# Fitting a minibinder to a bacterial thiol peroxidase

The surface that the binder covers on this bacterial thiol peroxidase is largely nonpolar, formed from a strand, nearby loops and the start of a helix. The binder is a helical miniprotein of 66 residues. All structures and binding outcomes here are computational predictions, and none comes from an assay.

Target sequence: MSERTGLITFLGGPLTLAGNPVAVGDTAPDFAVLTNELAPAKLADFTEKGLILIAVPSLDTAVCDLEARKFNKEMESLTGKAKALVVSMDLPFAQKRWADAAGVTNITTLSDHRDASFGQAYGLLIKELRLLARAVLVLGPDRKVVYMELVPEVTHEPDYAAALAALGKVL

Starting binder: SSEAERRRRELRRRLREHRRKYRRAKREGRGDPEEFRSNLILLALQYEPELDADIAAEIKRMLRVQ

The two are predicted to dock like this:
Amino acid sequence: MSERTGLITFLGGPLTLAGNPVAVGDTAPDFAVLTNELAPAKLADFTEKGLILIAVPSLDTAVCDLEARKFNKEMESLTGKAKALVVSMDLPFAQKRWADAAGVTNITTLSDHRDASFGQAYGLLIKELRLLARAVLVLGPDRKVVYMELVPEVTHEPDYAAALAALGKVL
Amino acid sequence: SSEAERRRRELRRRLREHRRKYRRAKREGRGDPEEFRSNLILLALQYEPELDADIAAEIKRMLRVQ
Repeated sequence: MSERTGLITFLGGPLTLAGNPVAVGDTAPDFAVLTNELAPAKLADFTEKGLILIAVPSLDTAVCDLEARKFNKEMESLTGKAKALVVSMDLPFAQKRWADAAGVTNITTLSDHRDASFGQAYGLLIKELRLLARAVLVLGPDRKVVYMELVPEVTHEPDYAAALAALGKVL
Repeated sequence: SSEAERRRRELRRRLREHRRKYRRAKREGRGDPEEFRSNLILLALQYEPELDADIAAEIKRMLRVQ
């Protein structure tokens, strides 16, 4: 498994990313994650024209919670055309509890906790923490990556406007 | 707000405890600086909105511990 340093920090402290990096233009790797109902899910299960993949460290933290709520609001007008997948190492039932409490209905939370399949396939697994880095990817209908942001300081929010603009271009 | 101040006080207590536990482990020949740093990051992630400049600076100093 590939390991990369120098890409992300927590309050300036360096962290190590494990897995295979993904770049704009790549065919998006598959993954094996769990739904809130403990069912397996893979990339091909999501057939909307555009996909936005939102990796976060944990929905139990404030920045991740804020990020997911912001994407939920922005996805309201895109239901049926696009799908937002929020992926974290949180257990499936913890994600369900979070989603119910937050009242979110326009994003889908997916758990990578069992195998870190998404984190390894996308090079987003933080080795030291076994949590995902903060990243946003947009996939077109052919499931090529058209937008990728790896947030370099874990405590910072992503660029919402840039991600949503990229999503709009593939719809 | 008073809730944010309450959470900052809680975080400061937990940071002191975390440092004390590591110092004790070091004295007993068991200290693991990587474990200390990774658990510190997990603790700080729990309190992200309450990380004022003073607390963030303290966490940055603690992350340099060998």

At the outset, the binder's second helix lies against target F10 and L129, the following loop meets target A62 and V63, and the third helix reaches target L11. Each step makes one or two replacements in the running best and is compared with it. Residues belong to the binder unless marked as the target's.

## Step 1: I41L

Q: I41, in the second helix, rests on target F10 and L129. What is the expected effect of I41L on binding?

A: It is expected to diminish binding, so I41 stays. Leucine touches the same residues, and L45 gains contact with target T61. The contacts do not explain the loss, though isoleucine's branching near the backbone may fit better.

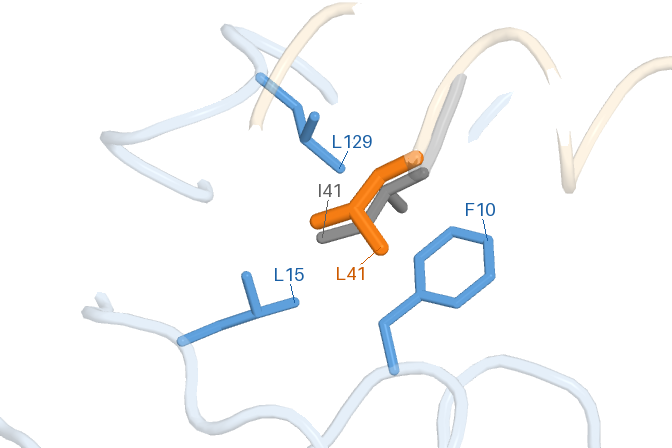
I41L beside target F10, L15 and L129, with the old side chain in gray, the new one in orange and target residues in blue. Each close-up shows one of several predicted models, with close polar atoms joined by dashes; the discussion ignores those that don't recur across predictions.

## Step 2: L45V and I59F

Q: L45, in the second helix, sits against target F10, and I59, in the third, against target L11. Are L45V and I59F together likely to strengthen binding?

A: No, they probably weaken it greatly, and both are dropped. The variant cannot be placed reliably on the target. Valine may leave a gap or phenylalanine may crowd the interface, but their effects cannot be separated.

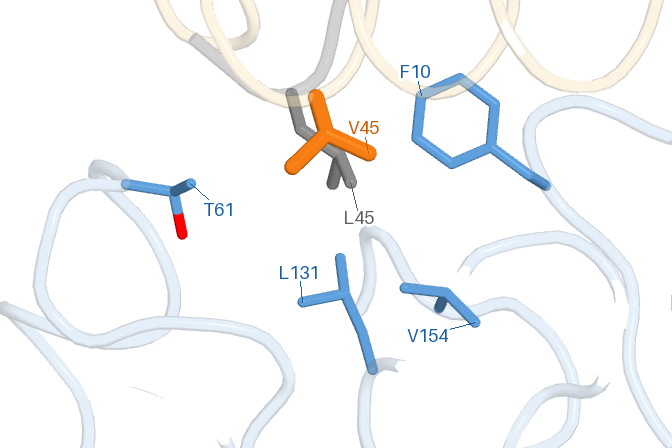
L45V with target F10, T61, L131 and V154.

## Step 3: S38D and L63D

Q: S38, in the second helix, grazes target E128 and L129, while L63, in the third, brushes target F10. How do S38D and L63D affect affinity?

A: Predicted affinity decreases, and the pair is discarded. The binder sits differently, with D38 against target T61 and hydrogen-bonded to the backbone of target A62, while D63 has no lasting contact. Negative charge may be unwelcome near either target E128 or the nonpolar target F10.

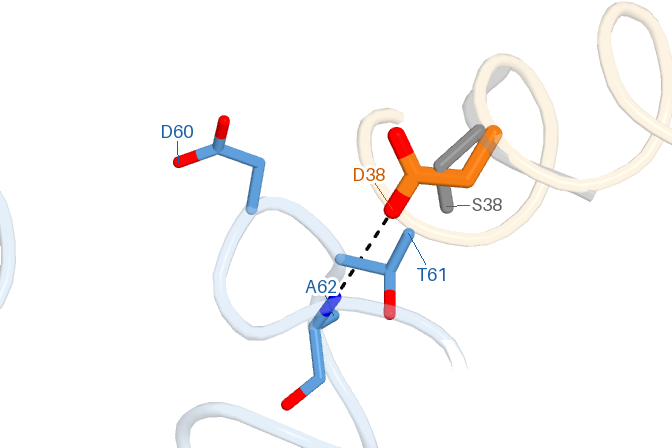
S38D with target D60, T61 and A62, the old binder laid onto the new pose.

## Step 4: G31A and L40A

Q: Neither G31, in a loop, nor L40, in the second helix, touches the target consistently. Is it true that G31A with L40A would impair recognition?

A: True, recognition is predicted to suffer, so neither is kept. The alanines also make no stable contact, yet the binding pose changes. The cause may lie within the binder, where glycine could ease a turn and leucine could support the fold.

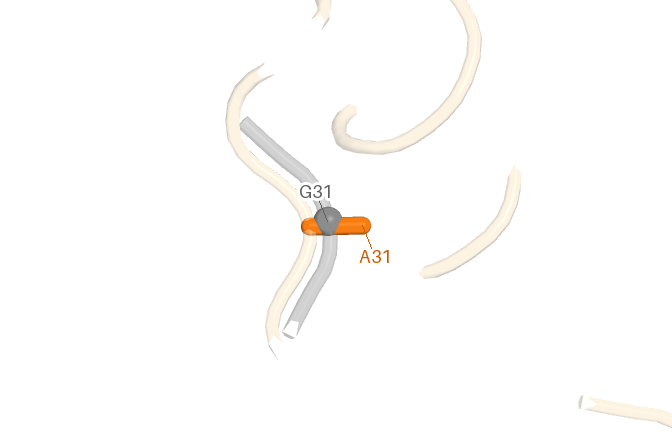
G31A, the old binder laid onto the new pose, with no target residue near enough to draw.

## Step 5: I41A

Q: Return to I41, which lies against target F10 and L129. Does I41A weaken or strengthen binding?

A: It weakens predicted binding and is set aside. Alanine still touches both residues, but E48 loses its hydrogen bond to the backbone of target V63. A methyl group probably fills this space less well. Together with step 1, this suggests that both size and shape matter.

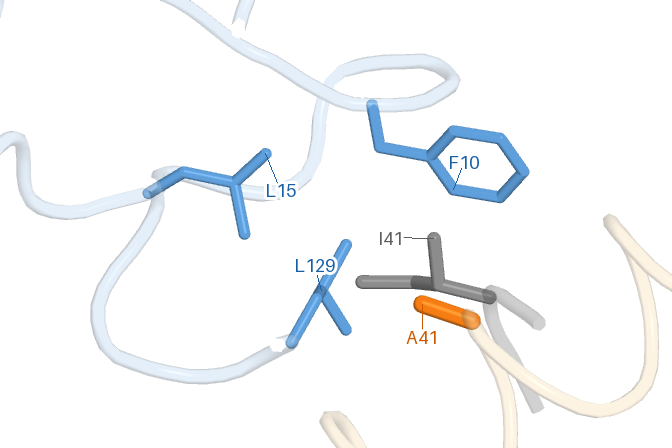
I41A with target F10, L15 and L129.

## Step 6: P49L

Q: P49, in the loop after the second helix, rests on target A62. What should we expect from P49L?

A: Binding is expected to diminish, so proline remains. Leucine finds no regular partner on the target, and the binder adopts another pose. Proline restricts the backbone and may hold this loop in a useful shape.

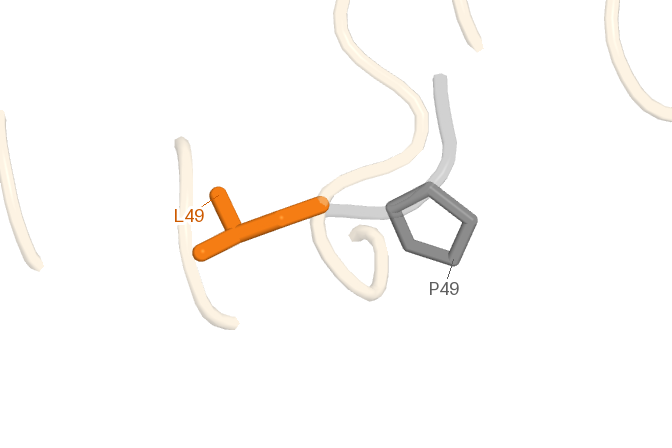
P49L, the old binder laid onto the new pose, with no target residue within drawing range.

## Step 7: K60R

Q: K60, in the third helix, lies against target L11. Is K60R likely to strengthen binding?

A: No, it is probably neutral, and the running best keeps lysine. Arginine makes the same contact. Both side chains offer a hydrocarbon stem and a positive tip, which may make them interchangeable here.

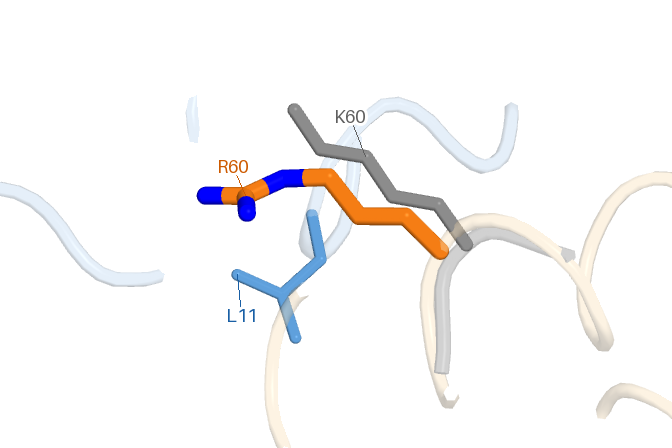
K60R beside target L11.

## Step 8: L51F

Q: L51, in the loop before the third helix, only skims target L11. How does L51F affect affinity?

A: Predicted affinity increases, and this variant becomes the running best. F51 settles against target L11, and L45 gains contact with target T61. The larger, flat ring probably covers nonpolar surface that leucine could hardly reach.

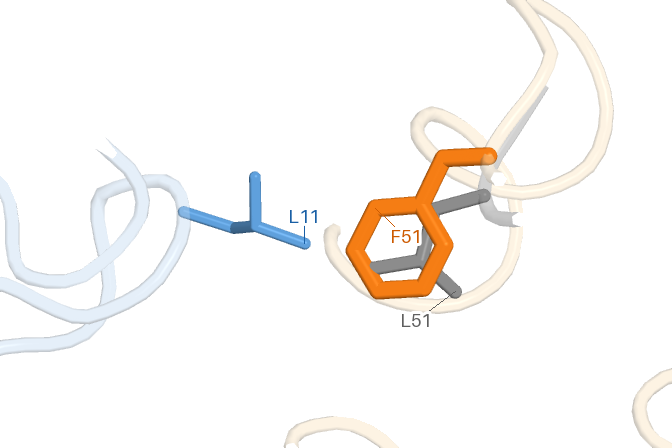
L51F beside target L11.

## Step 9: K60L

Q: In the design now carrying F51, K60 still touches target L11. Is it true that K60L would impair recognition?

A: True, the predicted impairment is large, and lysine stays. L60 fails to keep the contact, and the binder lies differently. A nonpolar partner does not guarantee that leucine will fit. Since arginine is tolerated, length, positive charge or both may matter.

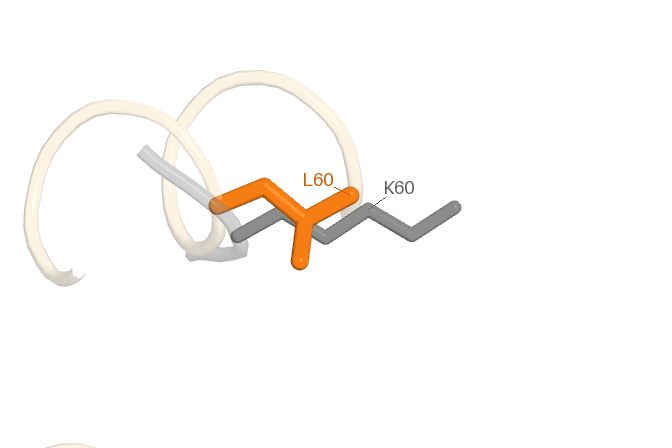
K60L, the old binder laid onto the new pose, with no target residue close enough to show.

## Step 10: L45Y and E48K

Q: L45 now touches target F10 and T61, and E48, in the loop, lies against target V63 and T155. Do L45Y and E48K weaken or strengthen binding?

A: They sharply weaken predicted binding and are not retained. In a changed pose, Y45 meets target L129 and K48 has no persistent contact. Tyrosine's bulk, the charge reversal or both could be responsible.

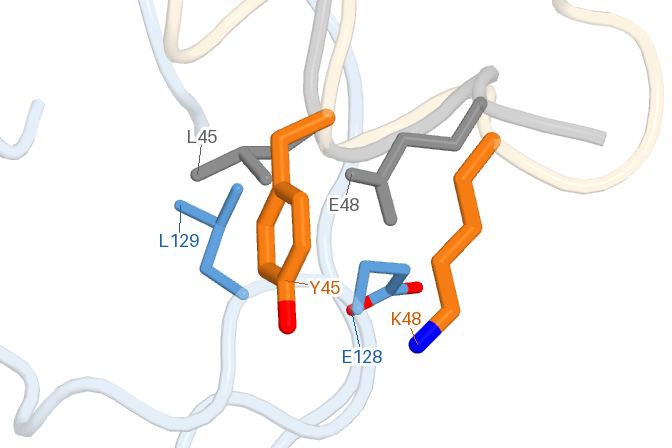
L45Y and E48K with target E128 and L129, the old binder laid onto the new pose.

## Step 11: A44V

Q: A44, in the second helix, sits against target F10. What effect is A44V expected to have on binding?

A: Essentially none is expected, so alanine is kept. Valine maintains the contact, and S38 comes to rest on target E128. There seems to be room for a slightly larger nonpolar group, with no clear benefit.

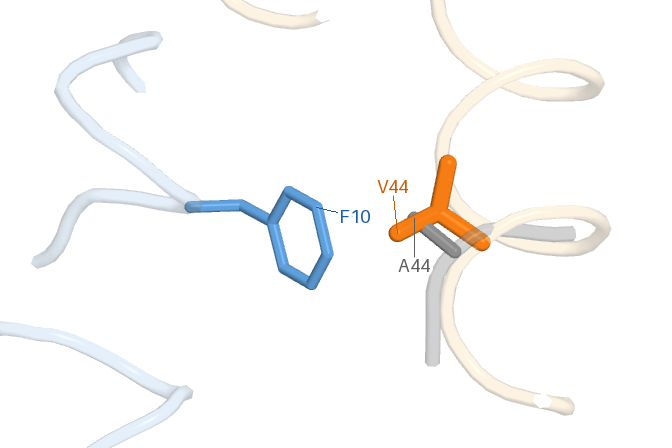
A44V beside target F10.

## Step 12: E48P

Q: E48 rests against target V63 and T155. Is E48P likely to strengthen binding?

A: No, it is probably neutral, and E48 remains. Proline touches target A62 instead, while L45 loses contact with target T61. The negative charge appears dispensable, at least when a rigid residue takes its place in the loop.

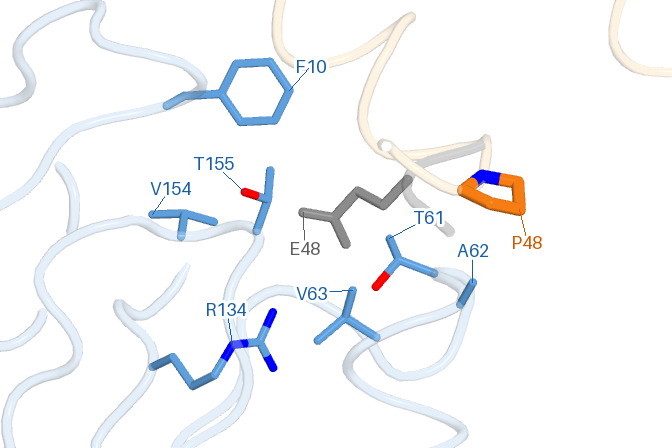
E48P with target F10, T61, A62, V63, R134, V154 and T155.

## Step 13: L42Y and L45S

Q: In the second helix, L42 touches target L129, and L45 touches target F10 and T61. How do L42Y and L45S affect affinity?

A: Predicted affinity decreases steeply, and both leucines stay. Y42 keeps target L129, while S45 keeps only target F10. The binder shifts, bringing I41 onto target G13 and L15, and E48 onto target T61. These added contacts may not repay the nonpolar bulk lost at position 45, although tyrosine could also be at fault.

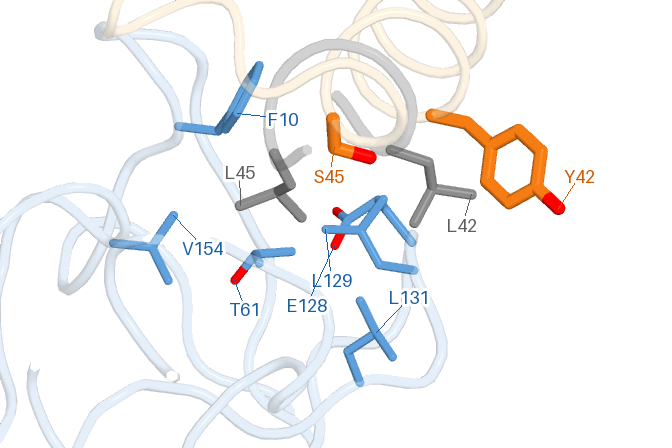
L42Y and L45S with target F10, T61, E128, L129, L131 and V154.

## Step 14: I59R and K60S

Q: I59 and K60 both lie against target L11. Is it true that I59R with K60S would impair recognition?

A: True, recognition is predicted to suffer badly, and the pair is dropped. No trustworthy arrangement of the complex emerges. One replacement puts charge against a nonpolar residue and the other removes a long, charged side chain, so either could contribute.

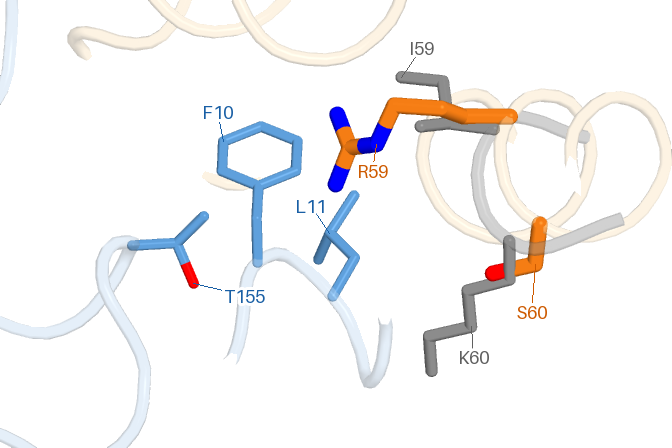
I59R and K60S with target F10, L11 and T155, the variant laid onto the earlier design's pose.

## Step 15: A44Q

Q: Consider again A44, which touches target F10. Does A44Q weaken or strengthen binding?

A: It greatly weakens predicted binding, so alanine stays. The binder's position becomes too uncertain to assign contacts. Given that valine is tolerated, glutamine is probably too long or too polar for the space beside the target's ring.

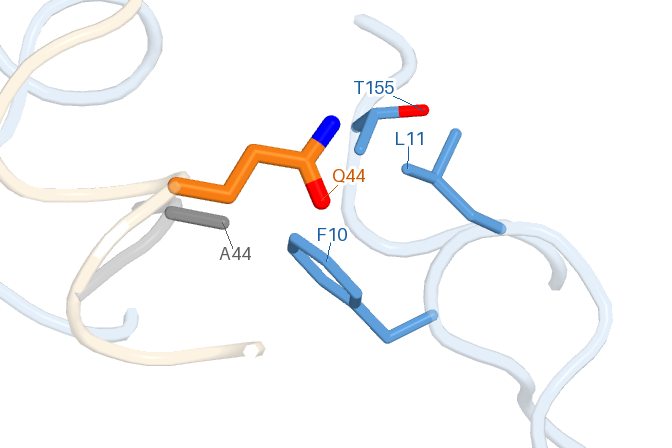
A44Q with target F10, L11 and T155, the variant laid onto the earlier design's pose.

## Step 16: K21R and S38A

Q: K21, in the first helix, has no regular contact with the target, and S38 grazes target E128 and L129. What is the expected effect of K21R with S38A?

A: They are expected to enhance binding, and both join F51 in the running best. R21 still lacks a stable contact, A38 still only grazes the same residues, and L45 loses target T61, so the contacts do not account for the gain. Alanine favors helices more than serine does and may steady the binder, but neither replacement is tested alone.

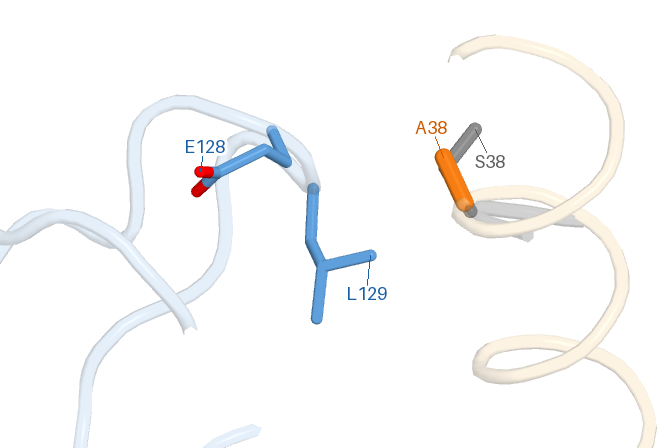
S38A with target E128 and L129.

## Step 17: I59K

Q: I59 rests on target L11 in the updated running best. Is I59K likely to strengthen binding?

A: No, it probably weakens it severely, and isoleucine remains. The pose shifts, and K59 hydrogen-bonds to the backbone of target F10 and L11. R37 bonds to the backbone of target P14, while L45 touches target T61 and forms a backbone-to-backbone hydrogen bond with target A62. However, E48 loses target V63 and T155, and F51 loses a contact it has with target F10. The new hydrogen bonds apparently cannot make up for the disturbed packing.

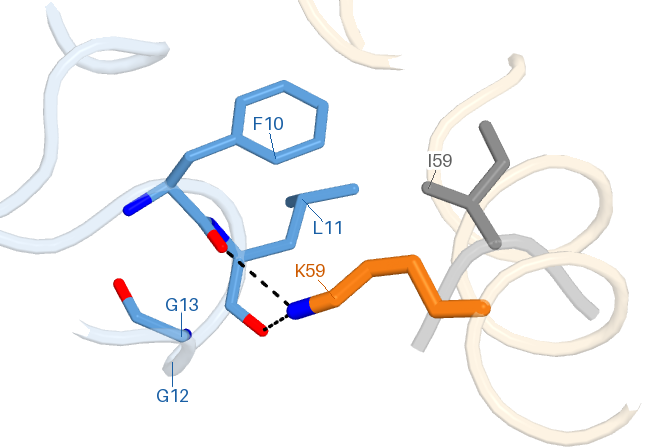
I59K with target F10, L11, G12 and G13.

## Step 18: I41W

Q: I41 continues to touch target F10 and L129. How does I41W affect affinity?

A: Predicted affinity falls a long way, so I41 is retained. Tryptophan makes no lasting contact, and both F51 and L63 come away from target F10. The double ring is probably too large for a site that prefers isoleucine even to leucine.

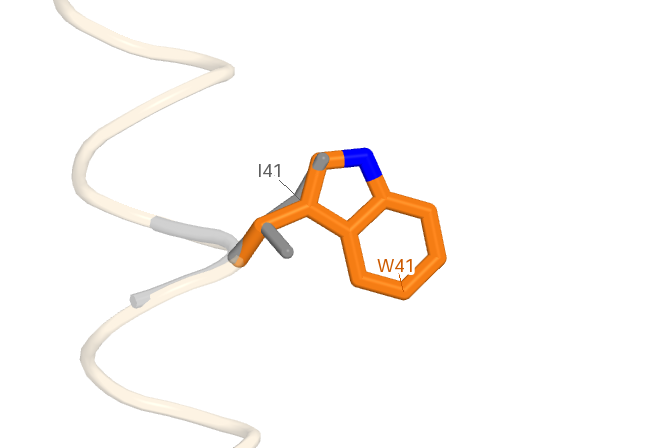
I41W, the old binder laid onto the new pose, with no target residue near enough to appear.

## Step 19: E48L and P49A

Q: E48 lies against target V63 and T155, while P49 now only brushes target A62. Is it true that E48L with P49A would impair recognition?

A: True, recognition is predicted to worsen, and neither is adopted. Both new residues preserve the old contacts, and R37 gains a hydrogen bond to the backbone of target P14, but F51 loses target F10. Removing proline may loosen the loop, consistent with step 6, though E48L could share the blame.

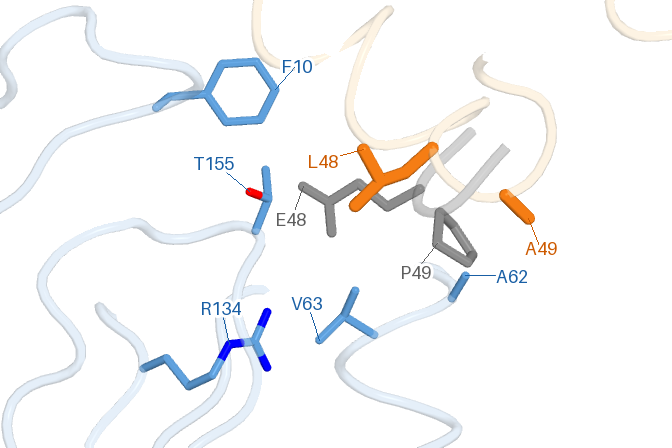
E48L and P49A with target F10, A62, V63, R134 and T155.

## The resulting design

The best design overall comes from step 16 and carries K21R, S38A and L51F. It is predicted to bind far better than the starting binder, and its interface is modelled with confidence.

Final binder: SSEAERRRRELRRRLREHRRRYRRAKREGRGDPEEFRANLILLALQYEPEFDADIAAEIKRMLRVQ

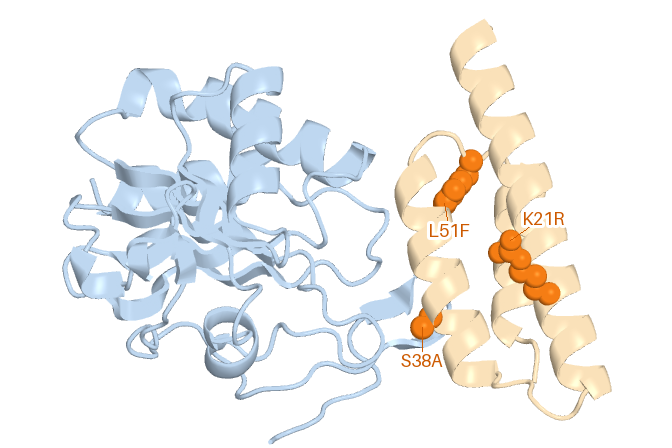
The whole final complex, with the target in pale blue, the binder in pale orange and the side chains that differ from the start as orange spheres.

## What the target wants

The predictions favor closely fitted nonpolar side chains around target F10, L11 and L129. Binder I41, A44, L45, F51 and L63 surround target F10, while F51, I59 and K60 cover target L11. I41 and L42 meet target L129, and E48 lies against target V63 and T155.

They favor isoleucine at binder position 41, alanine or valine at 44, phenylalanine over leucine at 51, isoleucine at 59, and lysine or arginine at 60. In the loop, position 48 accepts glutamate or proline, and proline is preferred at 49. The leucines at 42, 45 and 63 look worth keeping, although they are only ever replaced in pairs of changes. R21 and A38 are favored together.

The predictions argue against resizing or reshaping position 41, placing a long polar side chain at 44, putting positive charge at 59 or using leucine at 60. They also give little reward for extra hydrogen bonds when these come at the expense of the nonpolar fit.